Client: The target is a contact-dependent growth inhibition system immunity protein from Phyllobacteriaceae.

Target sequence: MSKTLEELEDDYWGEAEYDSYLVQTCHALRHKPIDQFSVEDLRIMIGQNIGLVHLLPPAMDVIRGNPFASGDFYDGDLLQSVLRCELVQSGESELTSDLKAICARFVETLDSQAYENLFGDDAPEKYGLSDISATALRQEEVKKLAGESPFSDCLLFLKTHGN

Starting minibinder: MSIVDKIESLMGENDEYEFPKNQKFPVGGKTYTVKEAIKILEKEGYEASKVDKKSGVYLARRKKR

Structure prediction before any mutation:
Amino acid sequence: MSKTLEELEDDYWGEAEYDSYLVQTCHALRHKPIDQFSVEDLRIMIGQNIGLVHLLPPAMDVIRGNPFASGDFYDGDLLQSVLRCELVQSGESELTSDLKAICARFVETLDSQAYENLFGDDAPEKYGLSDISATALRQEEVKKLAGESPFSDCLLFLKTHGN
Amino acid sequence: MSIVDKIESLMGENDEYEFPKNQKFPVGGKTYTVKEAIKILEKEGYEASKVDKKSGVYLARRKKR
């Protein structure tokens, strides 16, 4: 027996004031049982800072299992919404420890893929590269792999919270 | 690159862009909020406004297309 956001918040929205996909979807998702939310539903509502207290727990479960979980936009678009939401950005979130681990996995996965793309199973020395040169190539490859993903958001989060 | 160029890239072929409330725009070493981006777009001749109070959705539209 899952409740909707309007029930959980005791906050009943009136009619949508604009006829666009995002506005209509936000209003419709107020009426959807939260245990039925898709990854895209979570991405949308968290991206609008709507229902955060109730939606962050299931969103955390998703990205803890897969930091690259995506709605409709790109790998990791749910993680990006979570990292940028008001509760996380306030800096006093109980989610900080989990998000550090998730961000670390995201970064390490892309970095490992970049290494594999450049060197396969080999060490950079096989290609005549110094540690500095290999690091620079690896960083450029990570940028290509990162695309629109939250890679830089993850790095910033780790830097900010890396006690 | 300017914040206007960044928004144009995000709009692609569309005449409108709907801003997720927590959108950030990293451009040239500065990260712009939606509110900051809206102010600049309005000065550049875009129509931009919050179109729904409850959802908080902001929309930018090219004036001539």

Consultant: The structures and the changes in binding that I describe are all computed predictions, not measurements.

Client: What does p.Lys24Arg do to the binder?

Consultant: Lys24 sits in a loop and rests against the target's Arg84. With arginine, the modelled interface improves greatly, and this becomes the best design so far. Arg24 still lies against Arg84 despite their like charges, and the binder's Asn22 gains hydrogen bonds from its side chain to target Ser81 and from its backbone to Arg84. Arginines can stack their flat ends together, which may help settle this loop.

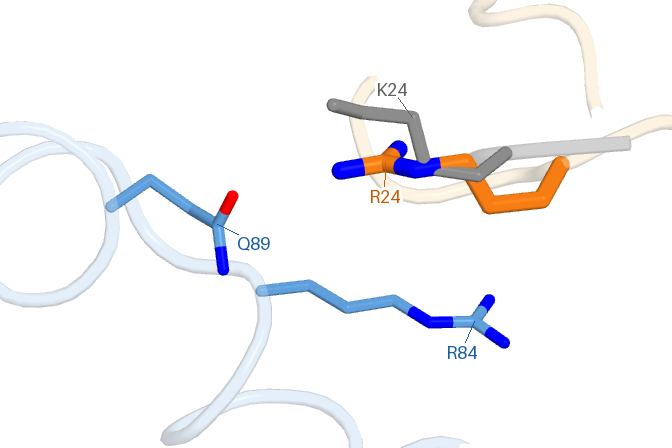
The binder's p.Lys24Arg near target Arg84 and Gln89, with the old side chain gray, the new one orange and target residues blue. Dashes in these pictures mark polar contacts in a single prediction; only those that persist from model to model count as bonds in the text.

Client: What about p.Lys21Asn + p.Arg24Tyr on top of that?

Consultant: In the same loop, Lys21 touches target Gln48 and hydrogen-bonds to it through the backbone, while Arg24 meets target Arg84. The pair is expected to hurt. Both replacements keep those partners, but the binder's Asn22 loses its new hydrogen bonds. At the target's Tyr18, a bond from binder Glu16 gives way to one from Arg61. Neither substitution can be blamed individually, and Arg24 stays.

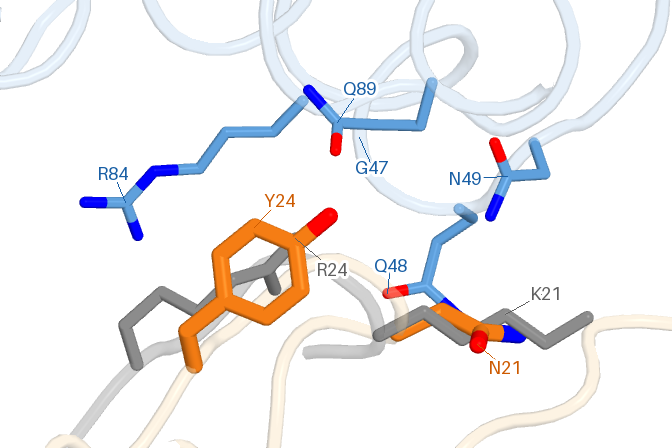
The substitutions p.Lys21Asn + p.Arg24Tyr with target Gly47, Gln48, Asn49, Arg84 and Gln89.

Client: And p.Leu59Phe?

Consultant: Leu59, on a binder strand, packs against the target's Tyr18. The modelled interface deteriorates sharply. Phe59 makes no lasting contact with the target, and binder Glu18 comes away from target Leu22. Two aromatic rings can pair well, but here the larger, stiffer side chain probably does not fit.

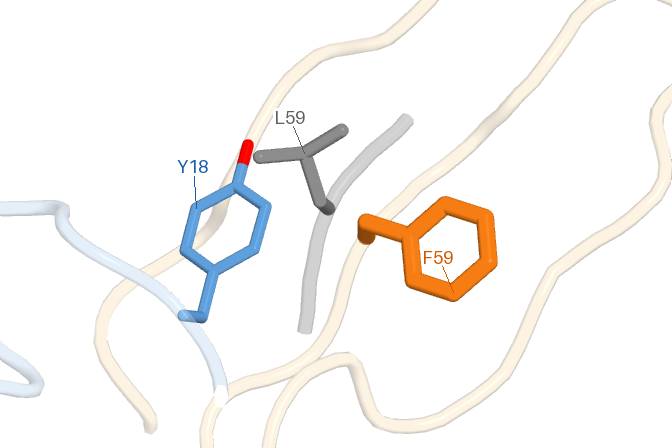
The substitution p.Leu59Phe beside target Tyr18.

Client: How does p.Asn22Asp fare?

Consultant: The binder's Asn22 lies against target Gly47 and Arg84 and hydrogen-bonds with both, as well as with Ser81. Aspartate is expected to hurt badly. The binder shifts position, and Asp22 holds no steady contact. A negative charge might seem to suit Arg84, but aspartate lacks asparagine's side-chain hydrogen-bond donor, which may matter more.

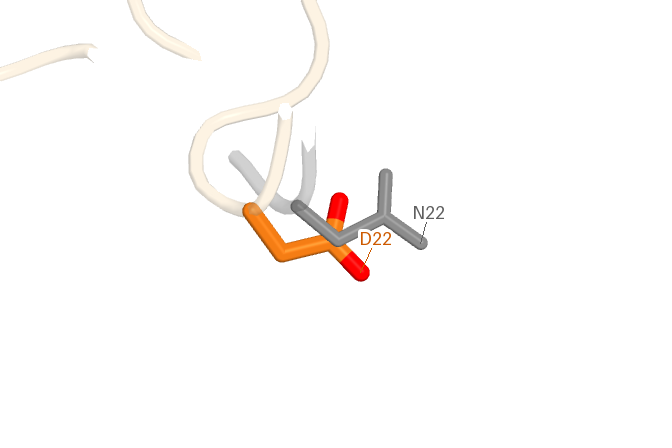
The substitution p.Asn22Asp, with the old binder laid onto the new pose and no target residue near enough to draw.

Client: What happens with p.Glu18Ile?

Consultant: Glu18, on the binder's first strand, hydrogen-bonds to target Ser20 and leans on target Leu22. The modelled interface deteriorates severely, and the binder can no longer be placed with confidence. Isoleucine is hydrophobic like Leu22 but cannot bond to Ser20, so that polar link is probably important.

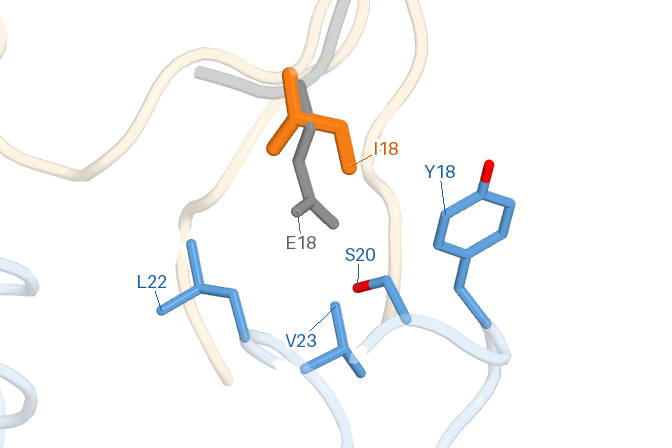
The substitution p.Glu18Ile, overlaid on the earlier pose, with target Tyr18, Ser20, Leu22 and Val23.

Client: And p.Glu18Tyr + p.Arg61His?

Consultant: Binder Glu18 has those same contacts, while Arg61, on another strand, only grazes the target's Tyr18. Together the substitutions are expected to hurt a great deal. No reliable binding position emerges. Losing the bond to Ser20 is a plausible cause, but this variant cannot separate the two changes.

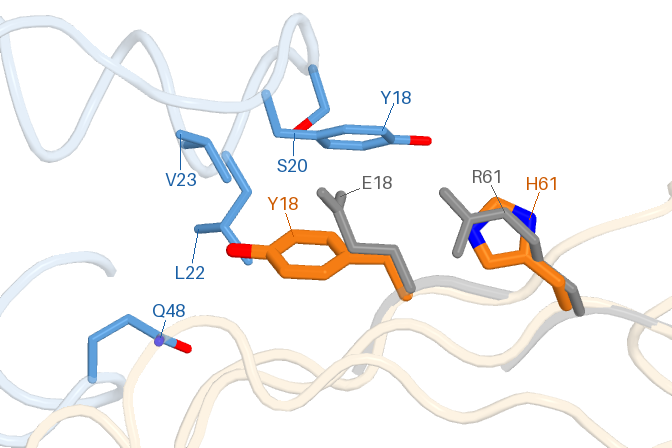
The substitutions p.Glu18Tyr + p.Arg61His, overlaid on the earlier pose, with target Tyr18, Ser20, Leu22, Val23 and Gln48.

Client: What about p.Lys54Asp + p.Val57Lys?

Consultant: Lys54, in a binder loop, forms a salt bridge with target Asp11 and lies against Trp13. Val57, on the following strand, packs against target Leu22 and Val23. The modelled interface deteriorates drastically, leaving the binder's placement uncertain. One substitution reverses a paired charge and the other puts a charge on a hydrophobic patch, so either could be responsible.

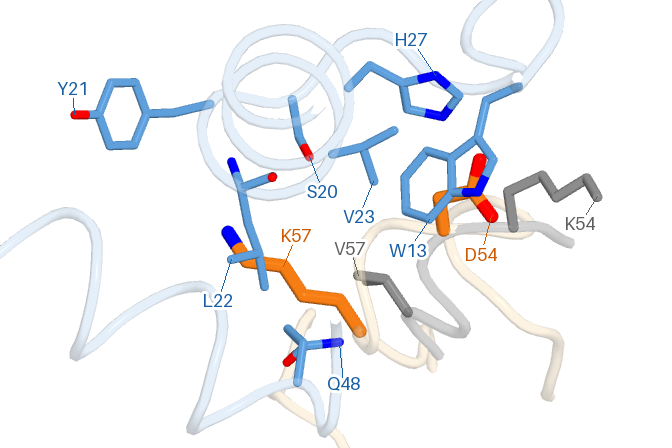
The substitutions p.Lys54Asp + p.Val57Lys, overlaid on the earlier pose, with target residues including Trp13, Leu22 and Val23.

Client: Does p.Gln23Asn matter?

Consultant: The binder's Gln23 is a loop residue that just brushes target Arg84. Shortening it is expected to hurt. Asn23 is equally peripheral, but its neighbor Asn22 trades its hydrogen bonds with target Ser81 and Arg84 for ones to Asn49 and the backbones of Ile46 and Gly47. The effect may be indirect, through the loop's shape, though the contacts alone do not explain it.

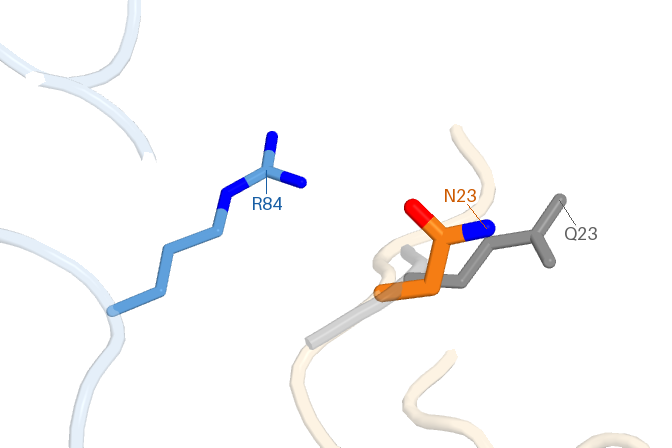
The substitution p.Gln23Asn near target Arg84.

Client: And p.Phe19Leu?

Consultant: Phe19, on the binder's first strand, makes only glancing contact with target Gln48. The modelled interface is essentially unchanged. Leu19 has no persistent target contact, suggesting that the ring contributes little there. The best design so far keeps Phe19.

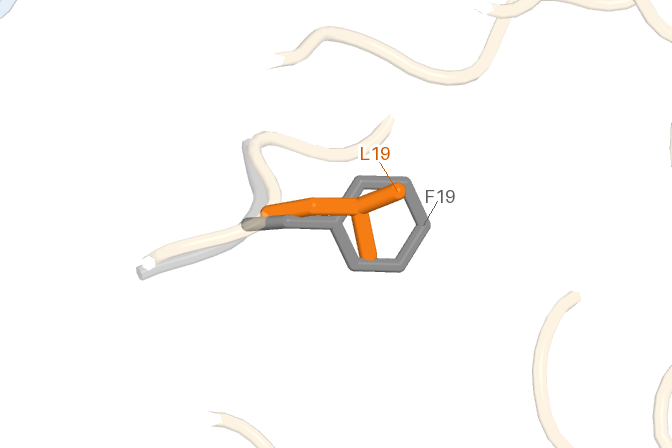
The substitution p.Phe19Leu, with no target residue near enough to draw.

Client: What does p.Asp52Asn do?

Consultant: Asp52, on a binder strand, hydrogen-bonds to target His27 and the backbone of Glu17, and packs against both residues and Val23. It also sits near Glu17's negative charge. Asparagine is expected to hurt greatly, and the predictions give no dependable pose. The shape is nearly the same, but one accepting oxygen becomes a donor group. The carboxylate's hydrogen bonds seem to outweigh any repulsion from Glu17.

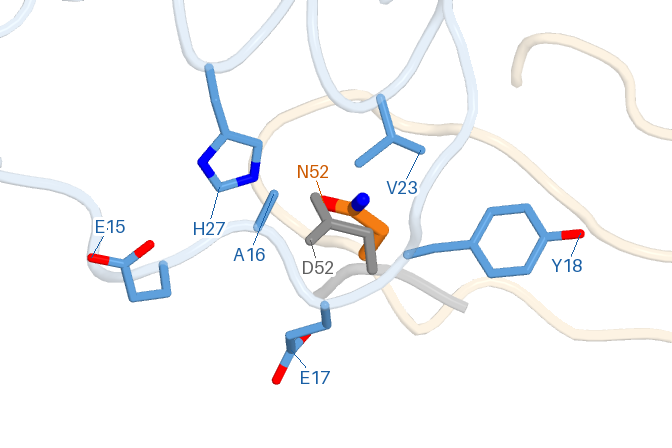
The substitution p.Asp52Asn, overlaid on the earlier pose, with target residues including Glu17, Val23 and His27.

Client: How about p.Val51Met?

Consultant: Val51, on that same strand, packs against the target's Tyr18. Here the modelled interface deteriorates. Met51 only skims target Glu17 and Tyr18, and binder Glu16 loses its hydrogen bond to that tyrosine, although binder Glu18, Asp52 and Lys53 pick up contacts. A compact, branched side chain probably sits against the ring better than a long, flexible one.

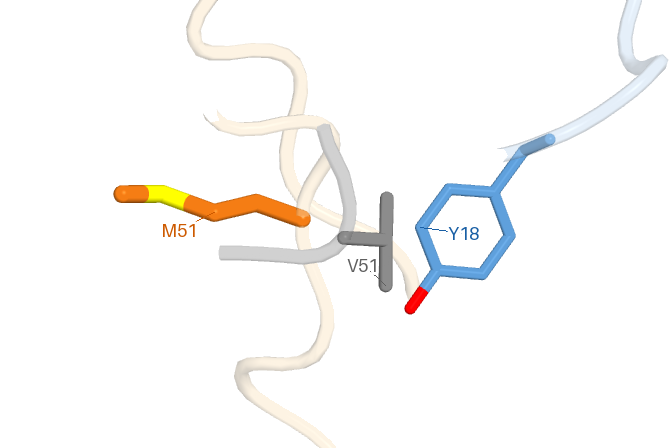
The substitution p.Val51Met beside target Tyr18.

Client: And p.Val57Ile?

Consultant: The binder's Val57 rests on Leu22 and Val23 in a target helix. The modelled interface deteriorates markedly. Ile57 touches the same residues, yet binder Asn22 loses its hydrogen bonds to target Ser81 and Arg84. The extra carbon may nudge the binder out of register, but the local contacts do not account for so large an effect.

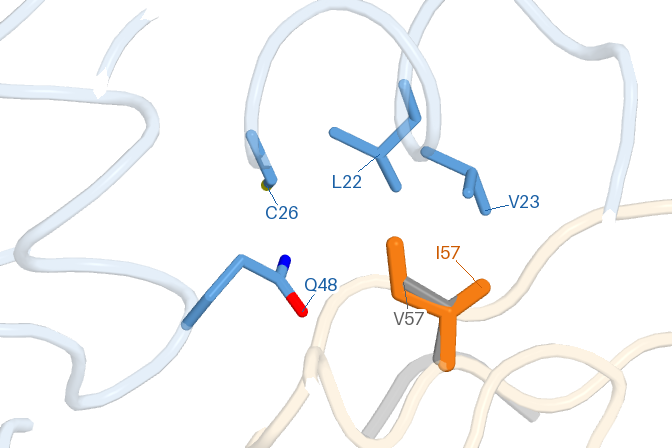
The substitution p.Val57Ile with target Leu22, Val23, Cys26 and Gln48.

Client: What does p.Glu18Tyr do by itself?

Consultant: It replaces the binder glutamate that bonds to target Ser20 and touches Leu22. Even alone, it is expected to hurt severely. The binder again has no trustworthy placement, so p.Arg61His is not needed to explain the earlier loss. Tyrosine can hydrogen-bond, but its bulky, neutral ring apparently cannot stand in for the carboxylate.

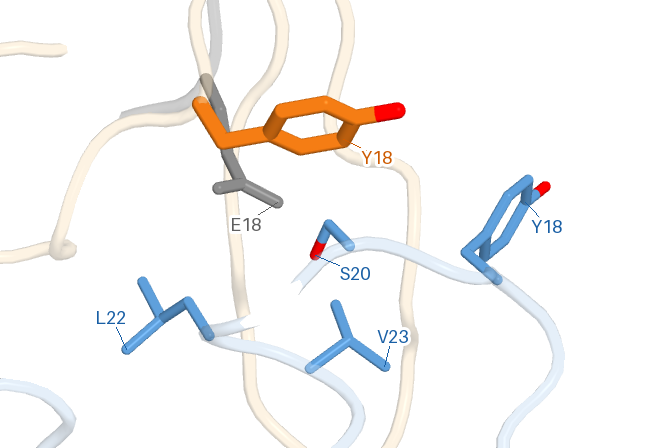
The substitution p.Glu18Tyr with target Tyr18, Ser20, Leu22 and Val23.

Client: What about p.Asp52Leu?

Consultant: Binder Asp52 links target His27 and the Glu17 backbone while touching Val23. With leucine, the modelled interface deteriorates steeply, and no convincing complex forms. Leucine might suit Val23, but it would leave both polar partners without their hydrogen bonds.

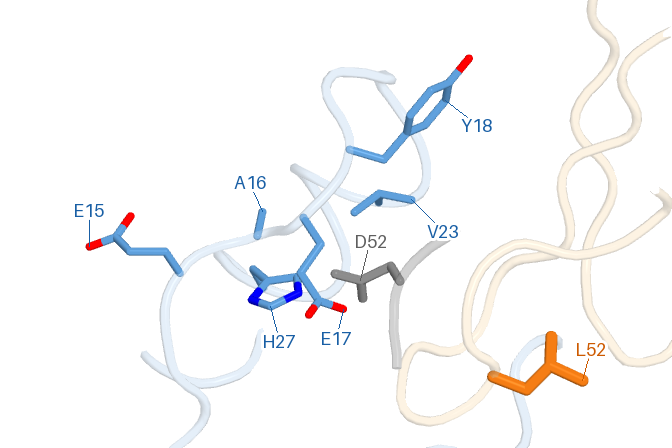
The substitution p.Asp52Leu, overlaid on the earlier pose, with target residues including Glu17, Val23 and His27.

Client: And p.Lys54Asp alone?

Consultant: The binder's Lys54 pairs with target Asp11 and lies against Trp13. The reversal is expected to hurt heavily, and the pose becomes uncertain. Aspartate would likely repel Asp11 and is too short to cover Trp13 well. This substitution is enough to account for the earlier paired result, so the effect of p.Val57Lys remains unknown.

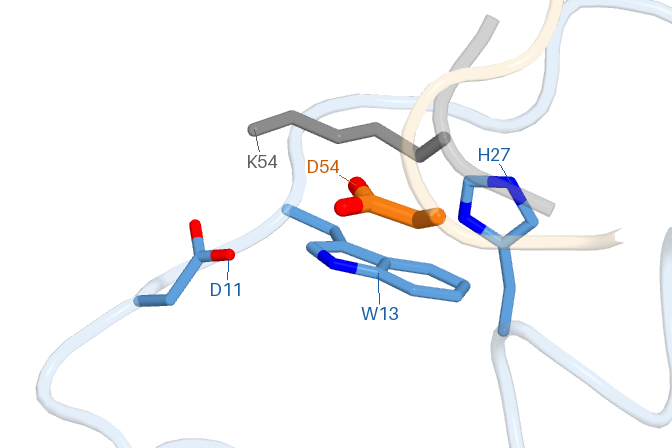
The substitution p.Lys54Asp, overlaid on the earlier pose, with target Asp11, Trp13 and His27.

Client: How does p.Asp52Phe compare?

Consultant: It removes the same binder carboxylate from between target Glu17, Val23 and His27. The modelled interface deteriorates greatly, with no credible docking position. Since asparagine and leucine fare similarly, the missing carboxylate is a likelier common cause than bulk.

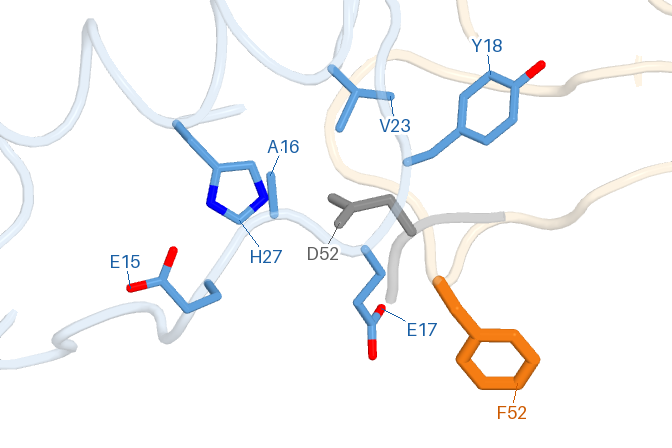
The substitution p.Asp52Phe, overlaid on the earlier pose, with target residues including Glu17, Val23 and His27.

Client: What happens with p.Pro20Gly?

Consultant: Pro20, in the binder loop leading to Asn22, lightly touches target Leu22 and Gln48. Glycine is expected to help, and this variant becomes the best design so far. Gly20 has the same faint contacts, while binder Asn22 now hydrogen-bonds to target Asn49 and the Gly47 backbone instead of Ser81 and Arg84. A freer backbone may let the loop settle more comfortably. A similar exchange accompanies the loss with p.Gln23Asn, however, so those bonds alone do not explain the gain.

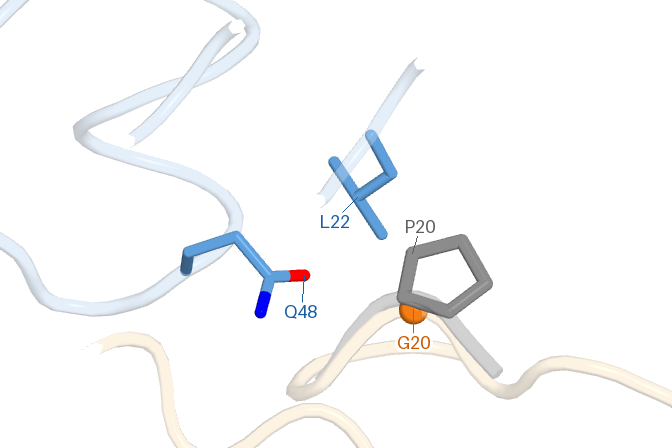
The substitution p.Pro20Gly near target Leu22 and Gln48.

Client: And p.Glu16Ser + p.Leu59Val, added to that?

Consultant: Both are binder strand positions meeting the target's Tyr18, Glu16 through a hydrogen bond and Leu59 through packing. The modelled interface improves, and both substitutions are kept. Ser16 has no steady target contact, Val59 still packs against the tyrosine, and binder Lys21 gains contact with target Asn49. A smaller residue at 59 may fit better, consistent with the phenylalanine result, but neither substitution can take the credit alone.

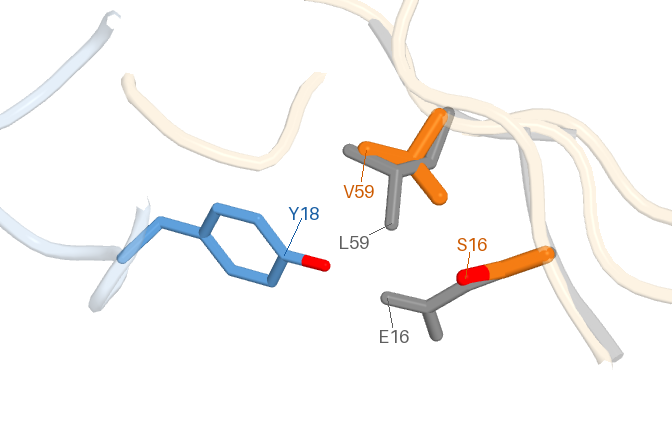
The substitutions p.Glu16Ser + p.Leu59Val beside target Tyr18.

Client: Which design comes out best overall?

Consultant: The one carrying p.Glu16Ser + p.Pro20Gly + p.Lys24Arg + p.Leu59Val. Its interface is confidently predicted, and it is expected to bind much better than the starting design.

Final sequence: MSIVDKIESLMGENDSYEFGKNQRFPVGGKTYTVKEAIKILEKEGYEASKVDKKSGVYVARRKKR

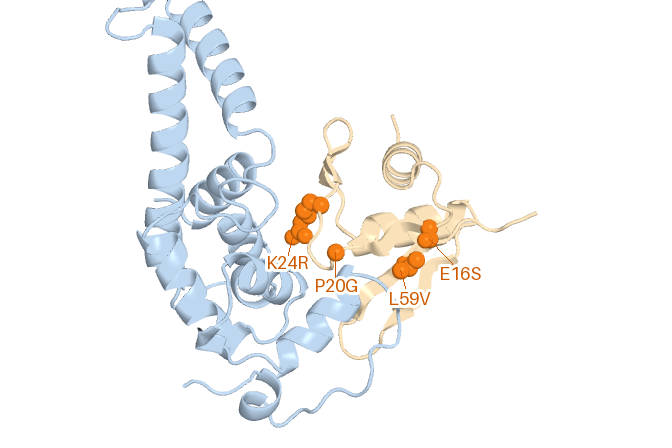
The whole final complex, with the target pale blue, the binder pale orange and side chains that differ from the start as orange spheres.

Client: What does this target want from a binder?

Consultant: The predictions favor keeping the binder's charged anchors: Glu18 for target Ser20, Asp52 for target His27 and the Glu17 backbone, and Lys54 for target Asp11 and Trp13. Every replacement tried at these positions, even asparagine for aspartate, is expected to hurt greatly.

They also favor compact hydrophobic side chains, with binder Val51 and Val59 against the target's Tyr18 and Val57 against its Leu22 and Val23. In the binder loop facing target Gly47, Gln48, Asn49 and Arg84, they prefer flexible glycine at 20, neutral asparagine at 22, glutamine at 23 and arginine at 24.

On this evidence, avoid removing or reversing the anchoring charges, putting aspartate at binder position 22, or enlarging the side chains at 51, 57 and 59, where even one added carbon can be costly in the predictions.